The target is coatomer subunit epsilon from Pisolithus microcarpus 441.

Target sequence: MAVTLLGQGDREGALGIFDLAFHDCELDDIRLLLLLKLILVFESGNQEGAIKRIELLAARANDDSDNDATYLYAQVLAVMHMKKGDYGRAIPLIERVKNLAPNNKQHPPLMTISFIFGWSFDQPDIIAKRRLCETLYHEGRTAEATEILLNIMKTSDEDTQGSKTNAVWIAGFIQKCVMTRERAGDEAFGSSKHDDTATQSNTSS

Starting minibinder sequence: DDDDDDDDTRRIIISIIIRLLRALRSGDRSKAKDLMDELIKILRESGNPEDAAVLEFLVKNFSRKTLMVIFAVLAYRLIRKR

Predicted starting complex, target first:
Amino acid sequence: MAVTLLGQGDREGALGIFDLAFHDCELDDIRLLLLLKLILVFESGNQEGAIKRIELLAARANDDSDNDATYLYAQVLAVMHMKKGDYGRAIPLIERVKNLAPNNKQHPPLMTISFIFGWSFDQPDIIAKRRLCETLYHEGRTAEATEILLNIMKTSDEDTQGSKTNAVWIAGFIQKCVMTRERAGDEAFGSSKHDDTATQSNTSS
Amino acid sequence: DDDDDDDDTRRIIISIIIRLLRALRSGDRSKAKDLMDELIKILRESGNPEDAAVLEFLVKNFSRKTLMVIFAVLAYRLIRKR
Repeated sequence: MAVTLLGQGDREGALGIFDLAFHDCELDDIRLLLLLKLILVFESGNQEGAIKRIELLAARANDDSDNDATYLYAQVLAVMHMKKGDYGRAIPLIERVKNLAPNNKQHPPLMTISFIFGWSFDQPDIIAKRRLCETLYHEGRTAEATEILLNIMKTSDEDTQGSKTNAVWIAGFIQKCVMTRERAGDEAFGSSKHDDTATQSNTSS
Repeated sequence: DDDDDDDDTRRIIISIIIRLLRALRSGDRSKAKDLMDELIKILRESGNPEDAAVLEFLVKNFSRKTLMVIFAVLAYRLIRKR
């Protein structure tokens, strides 16, 4: 009986549980429940709709000087942008998260989201770190890119299924950086022939 | 065949969560507690002690109605994830 409600590919039935819950929940519970709903919308394919709704929530929280809500929404948005491959938009959110981070490391709403969806809010995974490093370097934020590169260099021995090892990726990244500097004498910084630059140019500002 | 063992564990977890949702909806606090304890035990035994610890923490921090939604979302995701 309950499997029929949840398990037959009926996303409308699963989302309907939130409608029943919202009528009886306390304010803090409502914030989490709305985020869980919006993450399900994001995973179902309507990524832009989910992001826009959370951006509105974040704007209200910021206007109200609600630092805990702003932190929560920035954490969720940063992960959403990274999952979309939009690392340029994720970077300012990651910076905001660092500035707003609470002293208490336990955050029940984020722990709930991590538990249900497997998202990580403490550290980007190694693929995301590589992309953030590349994005920062492409934007000319070399010191920040170097800090991430050093972090990547310290993160050894992890098997990132189906991806390059850190050593191989680091060597390729450094080679691309050298080639970009060599071409700087021919044209403005940010050469269009750099393959990583072409990949990063699809990232919105 | 390793995938078969994971599928069996996932089906057991989904079954427990559905029974837990029924107990929470009906207000059967004793049965809900027993089912939560069983779920925590299964997570530990399946090699997920961090997940078990998180679940213990979440149970202490959220109301019955919020836990119902948390478990409904978890069940929904487990059913769709293949």

Nothing here has been measured; every structure and every outcome is a prediction.

The first design makes the swap L58M in the binder's third helix, where leucine rests against target T112 and F115. Predicted binding is weaker, so the starting design remains the running best. Methionine reaches the same two residues, but binder F57 loses touch with target Q106. A long, flexible chain may fill this space less snugly than a branched one.

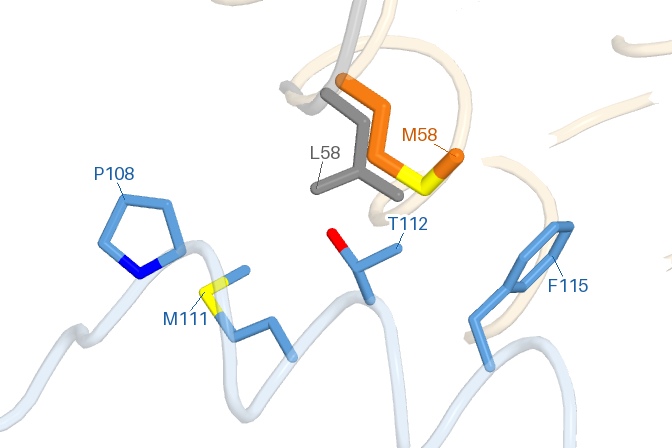
L58M beside target P108, M111, T112 and F115, with the old side chain gray, the new one orange and target residues blue. The close-ups each come from a single predicted structure, whose polar contacts are dashed; the text follows the consensus of the predictions, so the two can differ.

The next design puts L58I at the same spot between target T112 and F115. It comes out ahead in the prediction and becomes the running best. Isoleucine keeps both contacts, and binder I70 now meets target L32. Since all three residues tried here are hydrophobic, shape probably decides, with branching near the backbone fitting best.

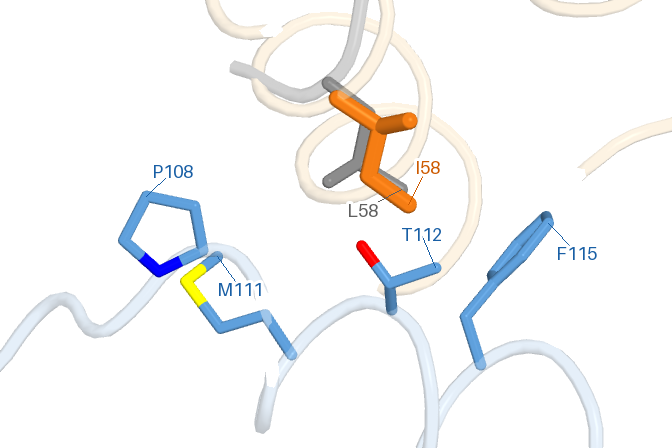
L58I with target P108, M111, T112 and F115.

D7N, L43I and F62L arrive together. Binder D7 has no lasting contact, L43 lies against target F115, and F62, in the loop before the fourth helix, touches target L32 and P108. The design is predicted to bind far worse and is dropped. It has no reliable placement on the target. Disturbed packing at 43 or 62 is plausible, but this design cannot separate them.

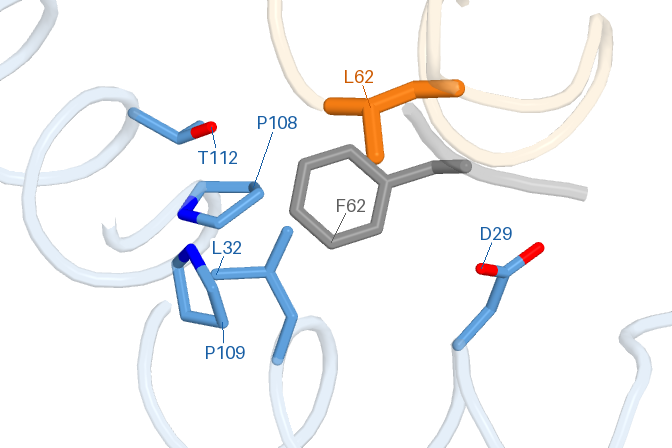
F62L with target D29, L32, P108, P109 and T112.

Another design combines D1F, L55Y and A72S. Of the original binder residues, only L55 holds a steady contact, with target F115. Predicted affinity is lower, and none of the swaps is kept. F1 finds no partner, Y55 still meets F115, and S72 grazes target I17, while binder N61 slips off target P108. These small shifts do not identify a cause.

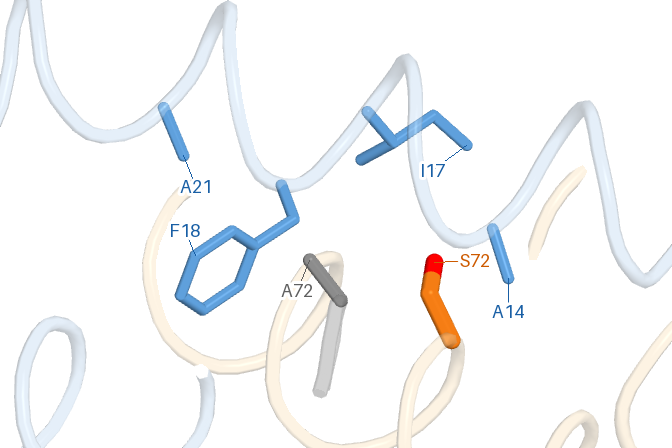
A72S with target A14, I17, F18 and A21.

F62L now appears alone, replacing the ring that lies against target L32 and P108. The swap is predicted to weaken binding greatly and is discarded. Again the binder has no dependable position, so this swap could by itself account for the earlier loss with D7N and L43I. Leucine probably lacks the reach and flat face needed to bridge the two target residues.

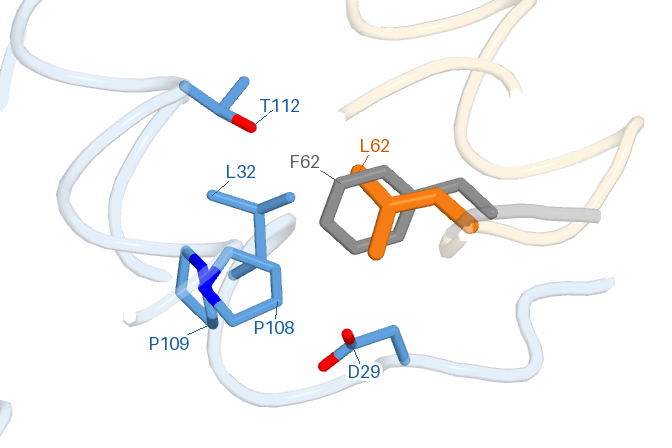
F62L, laid onto the earlier design's pose, with target D29, L32, P108, P109 and T112.

F62Y adds a hydroxyl to that same ring between target L32 and P108. Predicted binding is stronger, and the running best now carries L58I and F62Y. Tyrosine stays against L32 and forms hydrogen bonds to target T112 and the backbone of P108. Those bonds likely outweigh the contacts that binder F57 and N61 lose with target Q106 and P108.

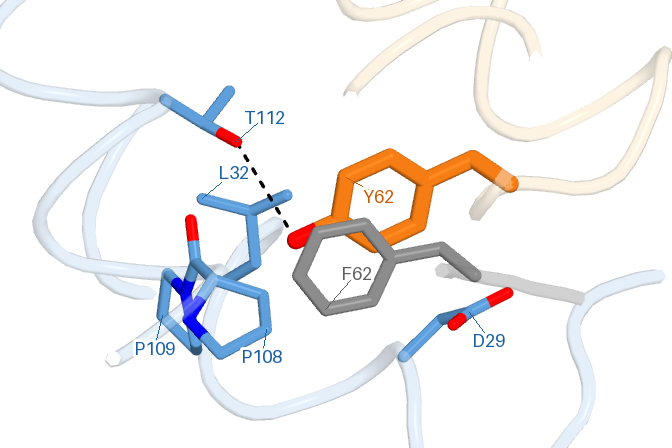
F62Y with target D29, L32, P108, P109 and T112.

The following design joins D51S, I70E and R77Q. Binder D51 touches target F115, and I70 sits among target L32, T112 and I116. Binder R77 forms a salt bridge with target E43, bonds to the backbone of I116 and F117, and leans on F117. The combination falls far behind in the prediction and is set aside. No convincing complex emerges. Burying a charge in the largely hydrophobic site of I70 is a likely cost, though the other swaps may contribute.

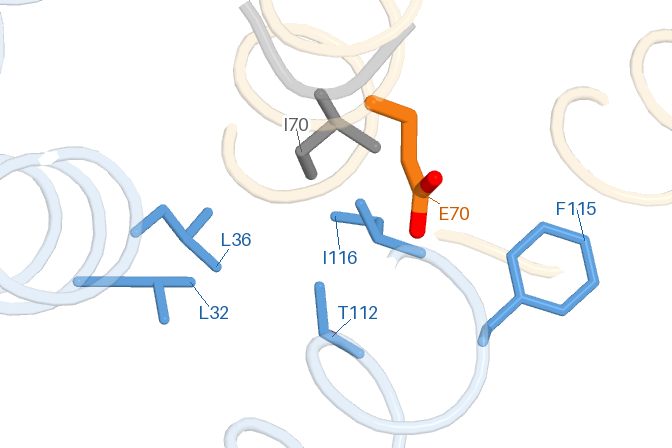
I70E with target L32, L36, T112, F115 and I116.

R22Q changes a residue in the binder's first helix that has no regular contact with the target. Predicted affinity is about the same, and the running best stands. Glutamine makes no steady contact either, which probably explains why removing the charge matters little.

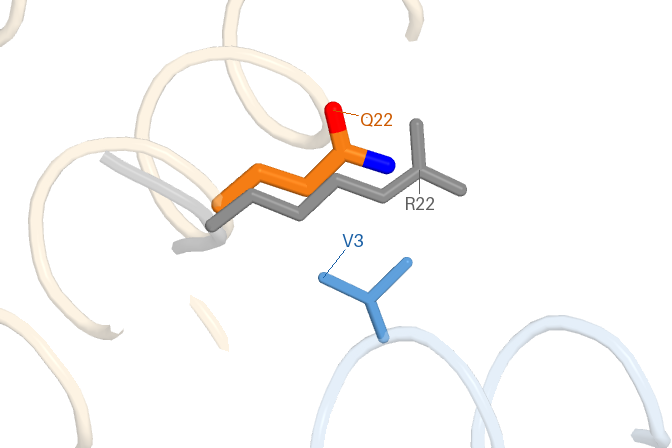
R22Q with target V3.

Next come Y62F, I70A and R77K. Binder Y62 holds its hydrogen bonds to target P108 and T112, I70 contacts target L32, T112 and I116, and R77 ties into target E43, I116 and F117. Predicted binding is much weaker, so all three swaps are left behind. F62 packs against target L32, P108 and P109 without hydrogen bonds, and A70 only brushes target L36, T112 and I116. K77 keeps the salt bridge but loses the backbone bonds. Phenylalanine has already trailed tyrosine at 62, and the space left by alanine may add to that cost.

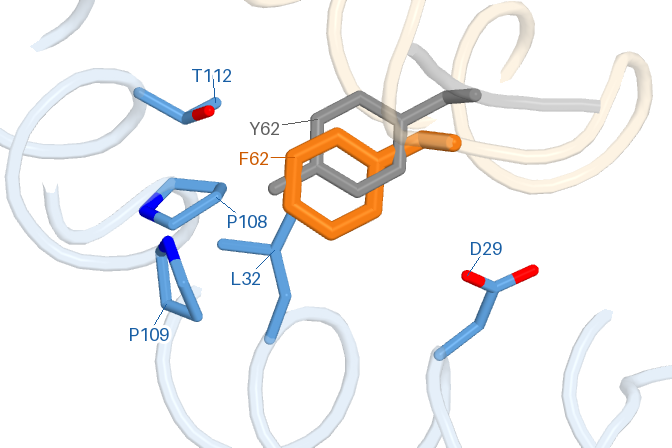
Y62F with target D29, L32, P108, P109 and T112.

L21V, V69M and R77H form the next design. Binder L21 has no steady partner, V69 lies on target F18 and L33, and R77 has its salt bridge and backbone bonds. Predicted binding is essentially unchanged, and the swaps are not adopted. V21 remains unengaged, M69 trades F18 for target A21, and H77 hydrogen-bonds to target E43 while touching I116 and F117. The salt bridge therefore seems dispensable, although gains and losses could be cancelling.

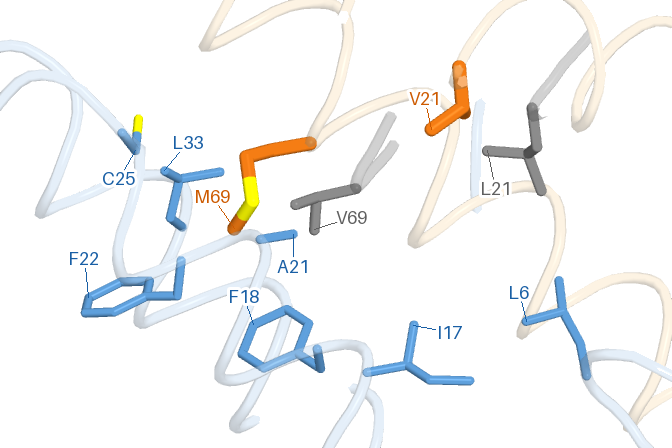
V69M and L21V with target L6, I17, F18, A21, F22, C25 and L33.

S63D alters a binder loop residue that lightly touches target D29. This design is predicted to bind worse, leaving the running best in place. The new aspartate brings its negative charge close to that of D29, and repulsion is the likely reason.

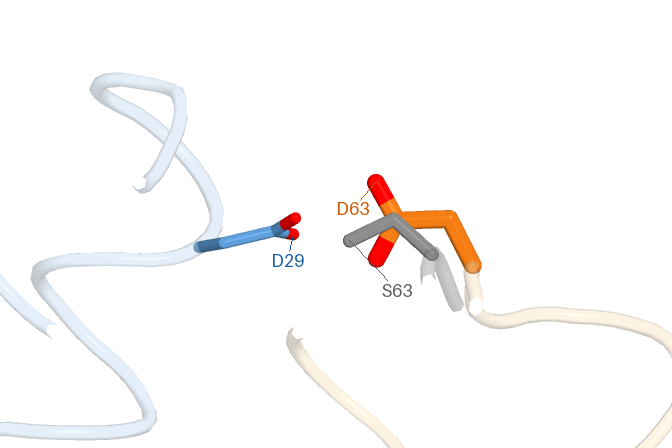
S63D with target D29.

A further design makes V54A, L74I and Y76W. Binder V54 contacts target M111 and F115, L74 also meets F115, and Y76 rests on target L6 and L40. It comes out behind in the prediction and is not retained. A54 scarcely reaches its partners, whereas I74 adds target I116 and W76 keeps the tyrosine's contacts. Thinner packing at 54 is a reasonable suspect, but that swap is not tested alone.

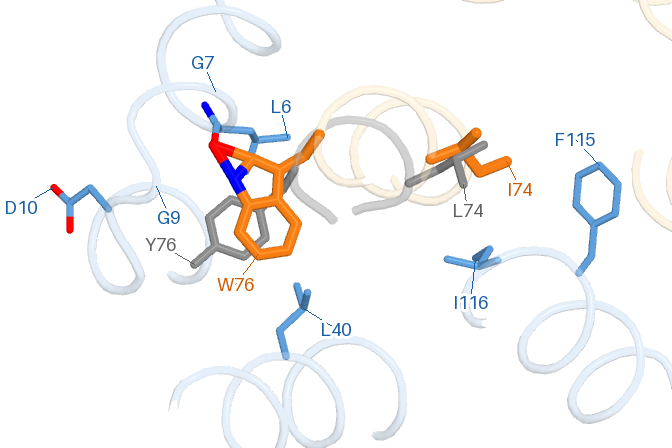
Y76W and L74I with target L6, G7, G9, D10, L40, F115 and I116.

V54R replaces the valine on target M111 and F115 with a long, charged residue. Predicted affinity stays roughly level, so valine remains. Arginine lies along target S114 and F115 but leaves M111. Elsewhere the binder gains contacts with target Q106 and P108, while it loses the Y62 bond to target T112 and the V73 contact with target F117. These changes may offset one another, with arginine's hydrocarbon stem standing in for valine.

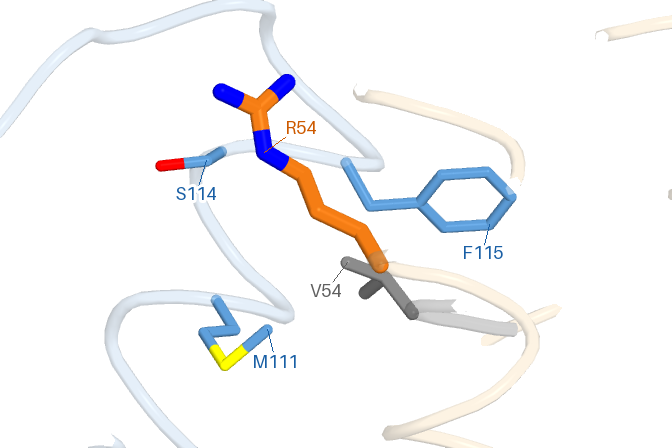
V54R with target M111, S114 and F115.

V54L, N61H and L74Y are then tried together. Binder V54 sits on target M111 and F115, N61 has no steady contact, and L74 touches F115. The set is predicted to strengthen binding, and all three swaps enter the running best. L54 spans target M111, S114 and F115, H61 settles against target P108, and Y74 covers target F115 and I116. Binder F57 also regains target Q106. Broader coverage of this surface probably helps, though no single swap can take the credit.

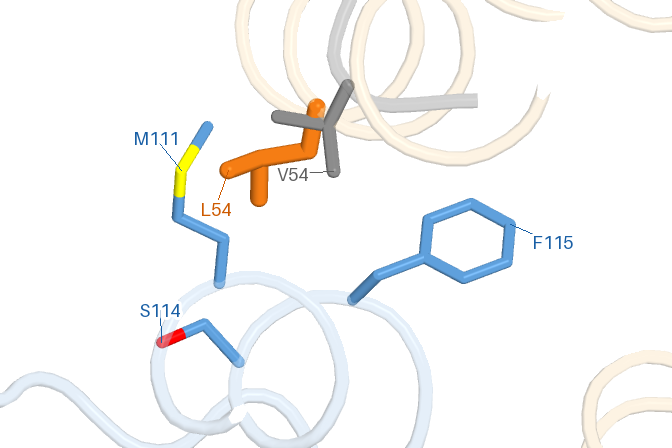
V54L with target M111, S114 and F115.

L55Y, previously tried with D1F and A72S, now singly replaces a leucine against target F115. The design comes out about even in the prediction, and leucine stays. Tyrosine keeps that contact without adding another, while binder R77 loses its hold on target I116. The larger ring appears to offer nothing extra here.

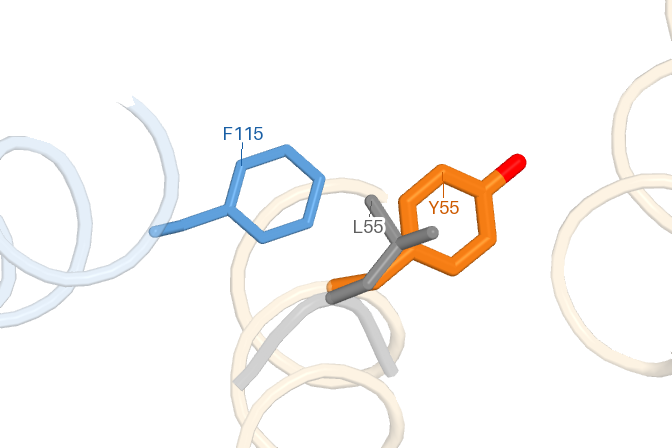
L55Y with target F115.

The best design overall carries V54L, L58I, N61H, F62Y and L74Y. It is predicted to bind far better than the starting design, and its interface is modelled with confidence.

Final sequence: DDDDDDDDTRRIIISIIIRLLRALRSGDRSKAKDLMDELIKILRESGNPEDAALLEFIVKHYSRKTLMVIFAVYAYRLIRKR

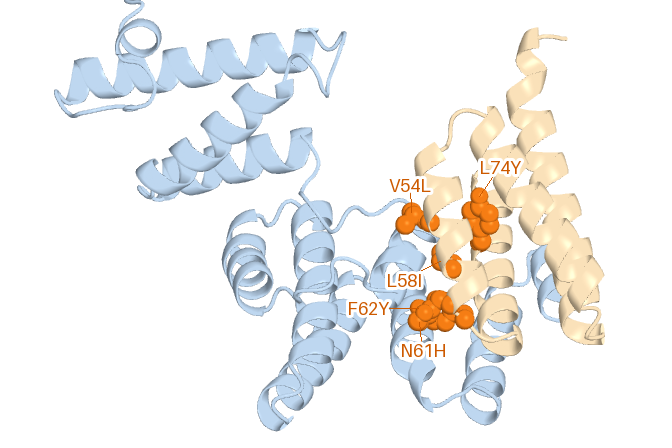
The final complex, with the target pale blue, the binder pale orange and side chains that differ from the start as orange spheres.

Against this target, the predictions favor close hydrophobic packing from the binder's third and fourth helices, anchored by the loop between them. The clearest preference is at binder position 62, where an aromatic ring lies on target L32 and P108, and tyrosine adds hydrogen bonds to T112 and the P108 backbone. At binder position 58, isoleucine suits target T112 and F115 better than leucine or methionine.

Target F115 is the hub, surrounded by binder positions 43, 51, 54, 55, 58 and 74. Leucine at 54 and tyrosine at 74 are favored as a set with histidine at 61, which meets target P108. Along the fourth helix, binder V69, I70, V73 and Y76 supply nonpolar packing against target residues including F18, L32, L33, L40 and I116. Binder positions 22 and 55 accept the alternatives tried, and 77 seems not to need a salt bridge.

The predictions argue against leucine at binder position 62, methionine at 58 and a negative charge at 63, beside target D29. Glutamate or alanine at 70 and alanine at 54 also look unfavorable, though that evidence comes only from combined swaps.